Client: The target is a PaaI family thioesterase from Dadabacteria bacterium.
Target sequence: MIKEVENVLSGFPGYNCFACGPHNEHGLRLKFFHDQETDEVFTTISTEEHFCGWPGIVHGGVQCALVDEVSFWAMFNETRKIAFTAKIEIAYMKKVPSGTILDVRAKIREIRGRRVEVDSVIRDEDGAELVSAAVTYVFPRKETLRQILGPELLSEEFLQYVRD
Starting binder: NNYVELRGRSTFQSPDGLETIDLSATAKKSDIDKINIIRLLIRRIEKAAEADPPDVATIRRLGRTASEYIANN

Computed backbone of the complex, before any changes:
Amino acid sequence: MIKEVENVLSGFPGYNCFACGPHNEHGLRLKFFHDQETDEVFTTISTEEHFCGWPGIVHGGVQCALVDEVSFWAMFNETRKIAFTAKIEIAYMKKVPSGTILDVRAKIREIRGRRVEVDSVIRDEDGAELVSAAVTYVFPRKETLRQILGPELLSEEFLQYVRD
Amino acid sequence: NNYVELRGRSTFQSPDGLETIDLSATAKKSDIDKINIIRLLIRRIEKAAEADPPDVATIRRLGRTASEYIANN
């Protein structure tokens, strides 16, 4: 069964992620889905020309954002806690054409303490692997969040998504 | 722009024949996502059927997944 992963973070003040912000006019506006049989979180996208680096090729930084975002939602779908990206290891194996349907998906490899390791891939419509990545997330402590995000986000509603 | 533009047909007639719908203007992101998920599942079924020998387990799994998704969405 495939079920949508709700973006419960999109309603918080100042939320305007260029990858998944539903109201970011300049962003990708990604939605995410959980395949319960494979335990993968995925999104599909056909990128517009303004996301290209080389002509007809999705910019490598945008490819990095795709694997980071799908990996975050794979982590959040399981833990229901926000985390910061600590490390992205990415292999660009084949060109990623603009204007074609990409299959971007992730699966948690390991949760250990305050760290989550997530594996992710970008595949073309035929299933060929174009990009692979390993992403490390770290659950921030509340004090770190205060320093970074400011007091407007520190409502009780938001703090339910902060790990103890 | 809240929508990803659908390319191809500028119009099609609704299934009940009551009016022509212009898809060239806009489509909701949620509807585009559903179409792309179904298209992806069908393509992966086709690839599994093209294998030698055909990957019957994958065909059956994805066929069930596609049927459930269409029924629920």
């Amino acid at each position: 069964m495939i079920k949508e992963v709700e973006n419960v973070l999109s309603g918080f003040p100042g939320y305007n992620c260029f990858a998944c912000g539903p109201h970011n006019e300049h962003g990708l506006r990604l939605k995410f889905f959980h395949d319960q049989e494979t335990d993968e979180v995925f999104t599909t996208i056909s990128t517009e020309e303004h996301f290209c680096g080389w002509p007809g090729i999705v910019h490598g930084g945008v490819q990095c954002a795709l694997v980071d975002e799908v990996s975050f939602w794979a982590m959040f779908n399981e833990t229901r806690k926000i985390a910061f990206t600590a490390k992205i290891e990415i292999a660009y194996m084949k060109k990623v054409p603009s204007g074609t349907i990409l299959d971007v998906r992730a699966k948690i490899r390991e949760i250990r303490g305050r760290r989550v390791e997530v594996d992710s891939v970008i595949r073309d419509e035929d299933g060929a692997e174009l990009v692979s990545a390993a992403v490390t997330y770290v659950f921030p402590r509340k004090e770190t969040l205060r320093q970074i995000l400011g007091p407007e986000l520190l409502s009780e509603e938001f703090l339910q998504y902060v790990r103890d | 722009n809240n929508y990803v533009e659908l390319r191809g047909r500028s119009t099609f007639q609704s299934p009940d024949g009551l009016e022509t719908i212009d898809l060239s203007a806009t489509a909701k992101k949620s509807d585009i996502d559903k179409i792309n998920i179904i298209r992806l599942l069908i393509r992966r079924i086709e690839k599994a059927a093209e294998a030698d020998p055909p990957d019957v387990a994958t065909i059956r799994r994805l066929g069930r997944t596609a049927s459930e998704y269409i029924a629920n969405n």
Structures and outcomes here are all computed, not measured: a prediction decides whether each change strengthens, weakens or preserves binding. Trial 1 is N36V, in the binder's first helix. How does it fare?

Consultant: It comes out level with the starting design in the prediction, so the start remains the incumbent. The binder's N36 rests against the target's I101; V36 touches I101 and T44. The extra contact is small and greasy, which probably explains why little shifts.

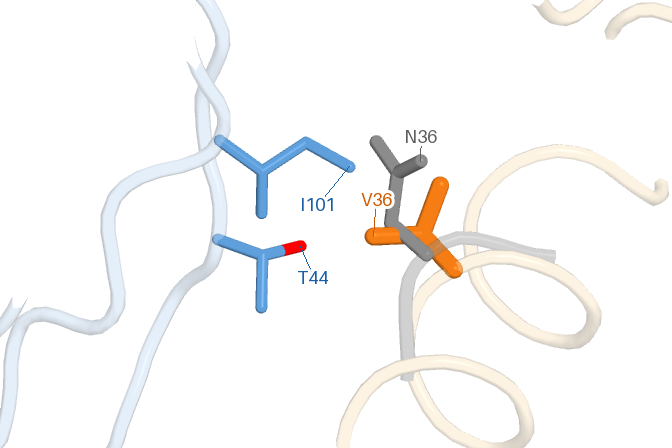
Close-up of N36V, with the old side chain in gray, the new one in orange and the target's T44 and I101 in blue. Each close-up shows one of several predicted models, with close polar atoms joined by dashes; some don't hold up in repeat predictions, and the text doesn't count them.

Client: Trial 2 is R44L, further along the same helix.

Consultant: This change is computed to be highly favorable, and the R44L design becomes the incumbent. The contacts don't explain why. The binder's R44 forms a salt bridge with the target's D103 and hydrogen-bonds to the backbone of D124 and E125, though it also lies near the like-charged R105. L44 gives all that up for slight contact with E125, D126 and G127.

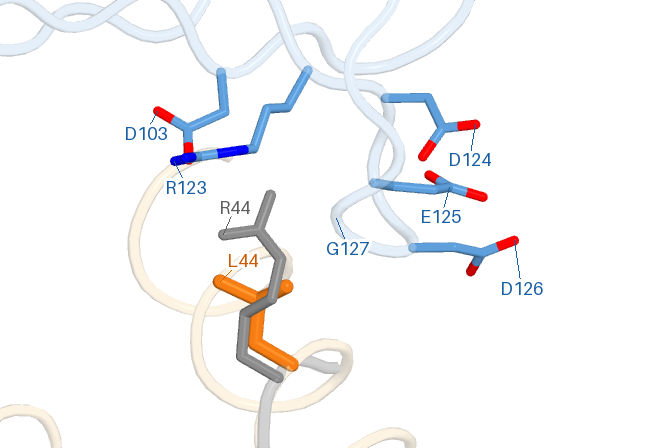
Close-up of R44L, with the target's D103, R123, D124, E125, D126 and G127.

Client: Trial 3 pairs L40F with L41H, on top of R44L.

Consultant: The pair falls far behind in the prediction, and the incumbent stays. In the incumbent, the binder's L40 sits against the target's D103, and L41 only grazes I2. With F40 and H41 the model can't place the binder reliably, so there are no new contacts to read. A bulkier ring at 40 and a more polar one at 41 may both fit poorly, but the trial can't separate them.

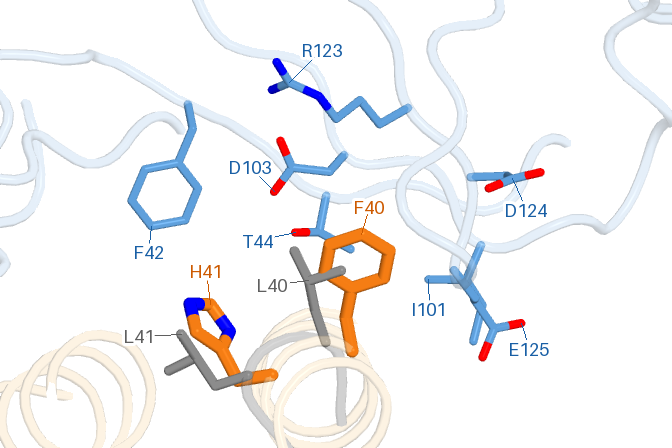
Close-up of L40F and L41H, with the target's F42, T44, I101, D103, R123, D124 and E125.

Client: Trial 4 is D33N, at the start of helix 1, with R64K in helix 2.

Consultant: Together they are far less likely to bind, by the model, and the incumbent is kept. Yet the contacts look much the same: N33 still touches the target's K31 and F33, as D33 does, and K64 keeps R64's salt bridge with E37. One plausible loss is the negative charge that D33 holds beside the positive K31, but the trial doesn't isolate it.

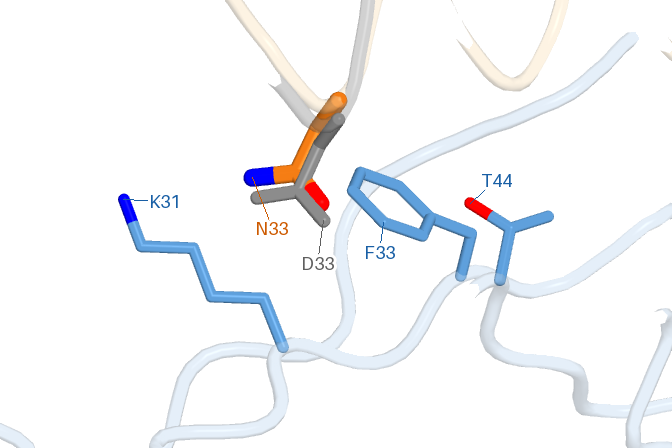
Close-up of D33N, with the target's K31, F33 and T44.

Client: Trial 5 is L44K, which puts a positive charge at position 44.

Consultant: It is computed to be strongly unfavorable, so L44 stays in the incumbent. L44 makes only light contact with the target's E125, D126 and G127, and K44 yields no dependable pose. Lysine might seem suited to such acidic surroundings, so charge alone evidently doesn't decide this position. The contacts offer no further reason.

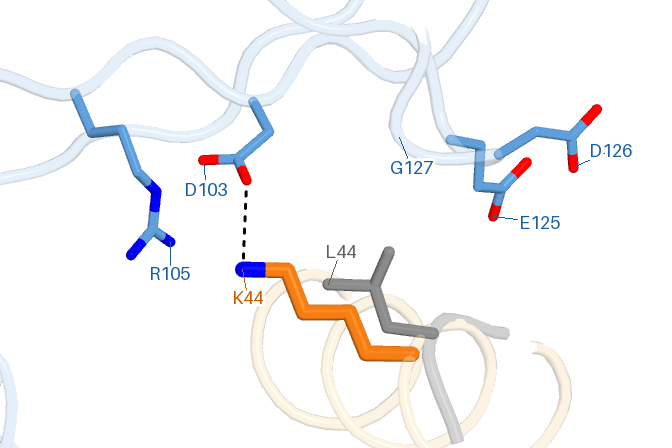
Close-up of L44K, with the target's D103, R105, E125, D126 and G127.

Client: Trial 6 is I32V, a trim of one carbon in helix 1.

Consultant: Small as it is, the change lands far behind in the prediction, and the incumbent holds. The binder's I32 has no steady contact with the target, and the variant's pose is too uncertain to interpret. The interface therefore doesn't explain the result; I32 may matter to the binder's own packing.

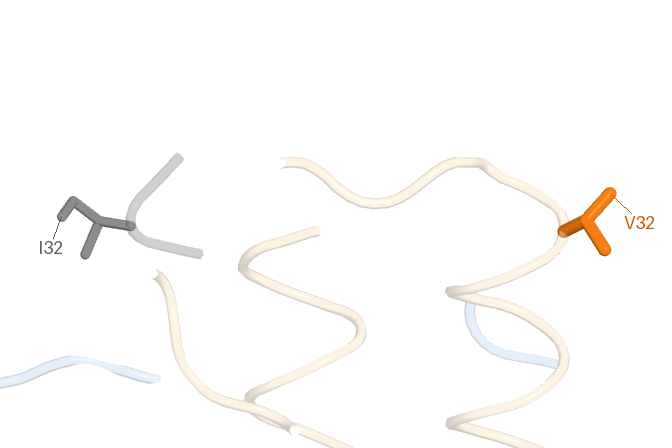
Close-up of I32V, the variant laid onto the earlier design's pose, with no target residue close enough to be drawn.

Client: Trial 7 combines L18E, in the binder's second strand, with L44R.

Consultant: The pair comes out ahead in the prediction and becomes the new incumbent. Since 44 is arginine again, this design is the starting sequence plus E18. R44 regains its salt bridge with the target's D103 and its hydrogen bonds to the backbone of D124 and E125, where L44 had only light contacts. Opposite charges plausibly help there. Neither L18 nor E18 steadily touches the target, and this comparison can't divide the credit.

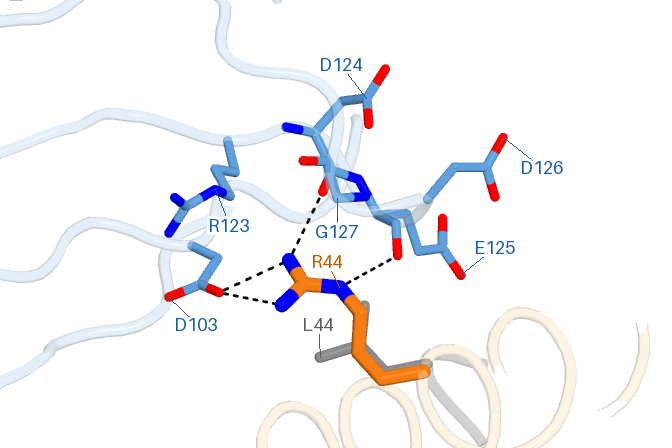
Close-up of L44R, with the target's D103, R123, D124, E125, D126 and G127.

Client: Trial 8 is R39I in helix 1 with E68M in helix 2.

Consultant: That design is much less likely to bind, by the model, and the incumbent stands. The binder's R39 lies against the target's I101, while E68 hydrogen-bonds to the backbone of M1, despite having the like-charged E37 nearby. The variant has no trustworthy pose. Both changes swap a charged side chain for a greasy one, which may be the trouble, but either could be responsible.

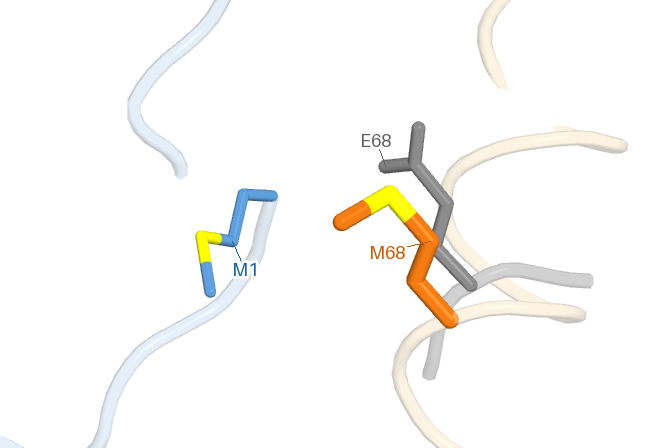
Close-up of E68M, with the target's M1.

Client: Trial 9 is Y69F, near the end of helix 2.

Consultant: It makes no real difference by the prediction, so the incumbent keeps Y69. Both Y69 and F69 rest on the target's I2. The aromatic ring remains and only the hydroxyl goes, so the ring is probably what counts.

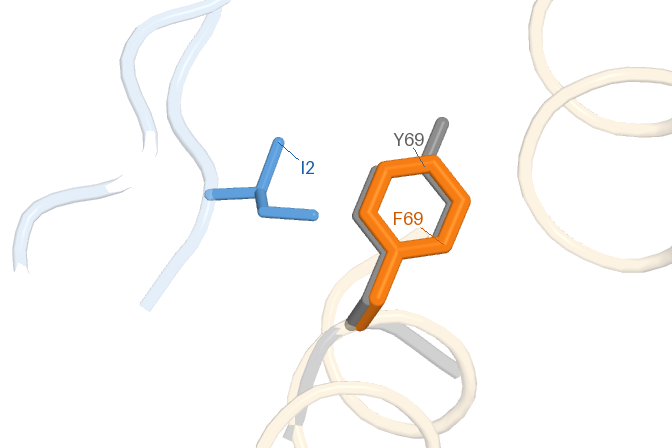
Close-up of Y69F, with the target's I2.

Client: Trial 10 is I37M with K47E, both in helix 1.

Consultant: The two are computed to be very unfavorable, and the incumbent is unchanged. The binder's I37 nestles against the target's F33 and F42, and K47 lies along D126. No confident placement emerges for the variant. E47 would bring a negative charge towards the acidic D126, a likely handicap, but M37 could be at fault too.

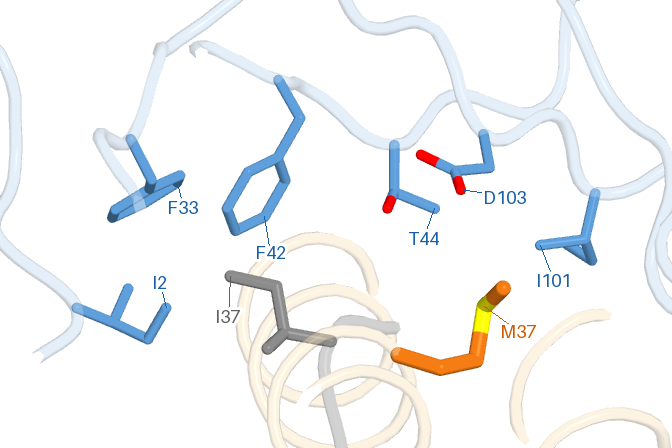
Close-up of I37M, with the target's I2, F33, F42, T44, I101 and D103.

Client: Trial 11 is I37V, alone.

Consultant: On its own, this change still drops far behind in the prediction; the incumbent keeps I37. The residue's contacts are the target's two phenylalanines, F33 and F42, and with V37 the pose is no longer reliable. Valine is just as greasy but smaller, so it perhaps fills the space beside those rings less well.

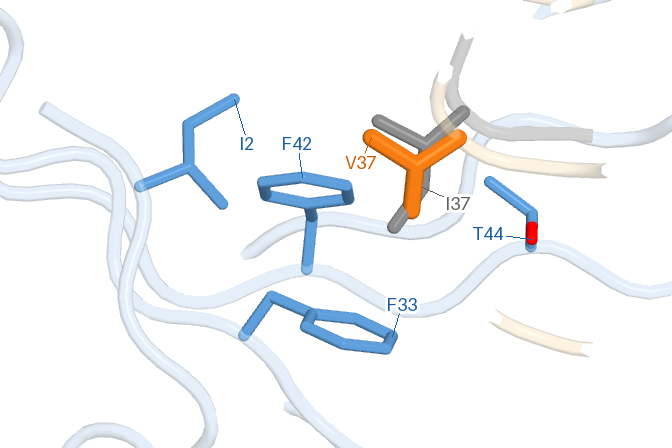
Close-up of I37V, with the target's I2, F33, F42 and T44.

Client: Trial 12 is N36L together with Y69F.

Consultant: The result is a tie by the model, and the incumbent carries on. L36 keeps N36's contacts with the target's T44 and I101 and adds I45, while F69 stays on I2. More greasy contact at 36 seems to be tolerated rather than rewarded.

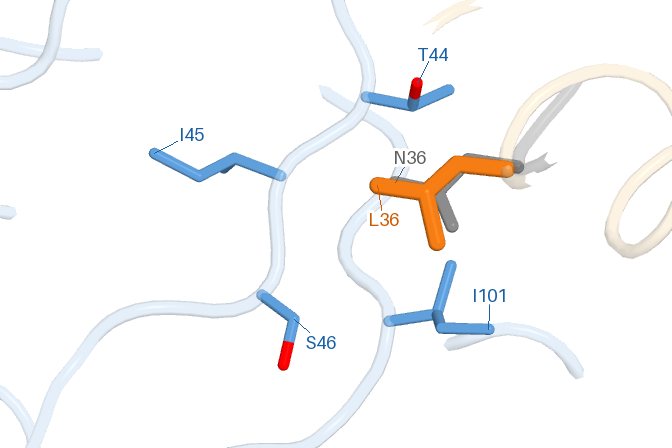
Close-up of N36L, with the target's T44, I45, S46 and I101.

Client: Trial 13 is L41A with R44M.

Consultant: It is far less likely to bind, by the model, so the incumbent remains. M44 merely brushes the target's D103, losing R44's salt bridge there and its hydrogen bonds to the backbone of D124 and E125. A41 loses L41's faint contact with I2. The binder's R61 gains contact with T38. Losing the polar links at 44 is a reasonable suspect, but the smaller A41 may contribute.

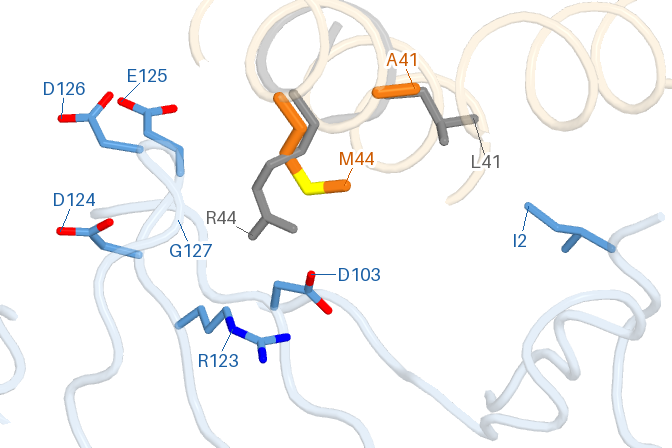
Close-up of R44M and L41A, with the target's I2, D103, R123, D124, E125, D126 and G127.

Client: Trial 14 is R44Y.

Consultant: The prediction puts it level with the incumbent, which keeps R44. Y44 gives up the salt bridge but hydrogen-bonds to the target's D103, and it also touches D126 and G127. Elsewhere, the binder's N36 gains a hydrogen bond to T44. Tyrosine is both large and polar, which may be how it makes up for the lost charge.

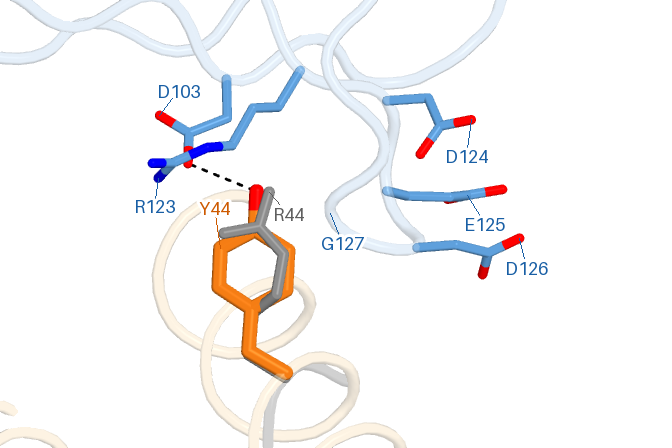
Close-up of R44Y, with the target's D103, R123, D124, E125, D126 and G127.

Client: Trial 15 is K28E, in strand 2, with N36L.

Consultant: This pair trails far behind in the prediction, and the incumbent stays. L36 holds N36's contacts with the target's T44 and I101, and neither K28 nor E28 steadily touches the target. R44 loses its packing against D103 and G127. Because N36L was tolerated alongside Y69F, K28E is the likelier culprit, though the contacts don't show how it would do harm.

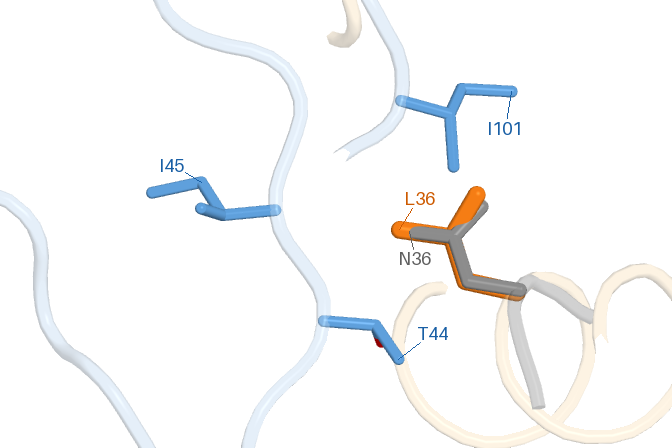
Close-up of N36L, with the target's T44, I45 and I101.

Client: Trial 16 is L40I.

Consultant: It scarcely moves the prediction, so the incumbent keeps L40. I40 stays on the target's D103 and trades E125 for T44 and I101, while the binder's R39 picks up a salt bridge with E125. The two side chains are equal in size and equally greasy, which fits the even result.

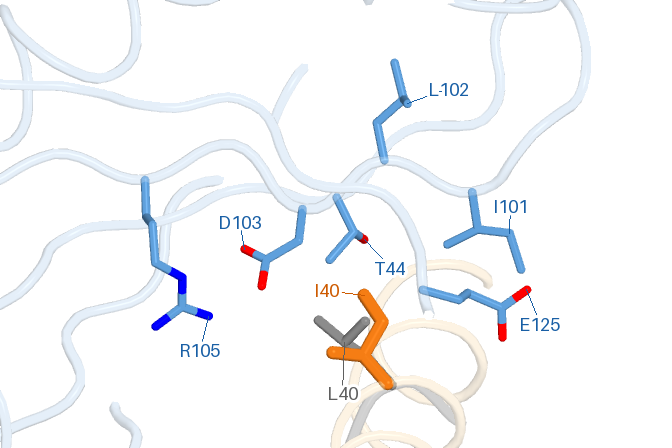
Close-up of L40I, with the target's T44, I101, L102, D103, R105 and E125.

Client: Trial 17 is L41T with R44I.

Consultant: The design is computed to be much worse, and the incumbent holds. I44 has no steady contact with the target, so R44's links to D103, D124 and E125 all vanish; T41 loses the light touch on I2. A new salt bridge from the binder's R61 to D35 doesn't compensate. Isoleucine can't replace arginine's charge, but the shared blame with T41 remains.

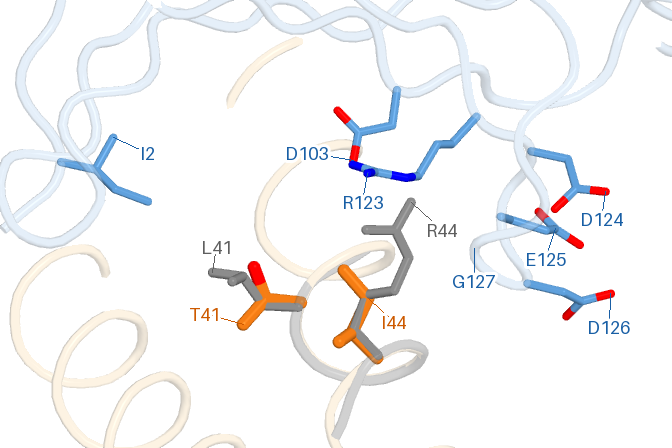
Close-up of R44I and L41T, with the target's I2, D103, R123, D124, E125, D126 and G127.

Client: Which design is best overall?

Consultant: The incumbent from trial 7, predicted to be far better than the start.
Final binder: NNYVELRGRSTFQSPDGEETIDLSATAKKSDIDKINIIRLLIRRIEKAAEADPPDVATIRRLGRTASEYIANN

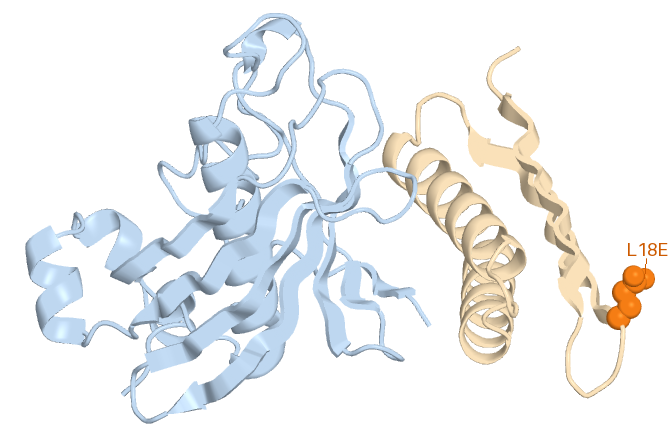
The whole final complex, with the target in pale blue, the binder in pale orange and the side chain that differs from the start, E18, as orange spheres.

Client: So what does this target want from a binder?

Consultant: The predictions favor a first helix that is greasy in the middle and charged around it. Position 37 wants isoleucine against the target's F33 and F42; even valine falls far behind. Position 40 accepts leucine or isoleucine, and 36 is forgiving.

At 44, arginine or tyrosine suits the final design, both reaching D103. Leucine also did well before E18 arrived, but lysine did not. Methionine and isoleucine failed there only alongside changes at 41, so keeping L41 is prudent.

Keep D33 near K31, R43 and K47 near the acidic D126, and R39 against I101. In helix 2, R64 pairs with E37, T65 and an aromatic 69 cover I2, and E68 reaches M1. The evidence for D33, R39, K47, R64 and E68 comes only from paired changes, and R43 and T65 were never varied.

Finally, don't treat residues away from the interface as free. I32V is predicted to be costly, and K28E may be. L18E is the only difference between the start and the final design, so the large predicted gain belongs to it, for reasons the contacts don't reveal.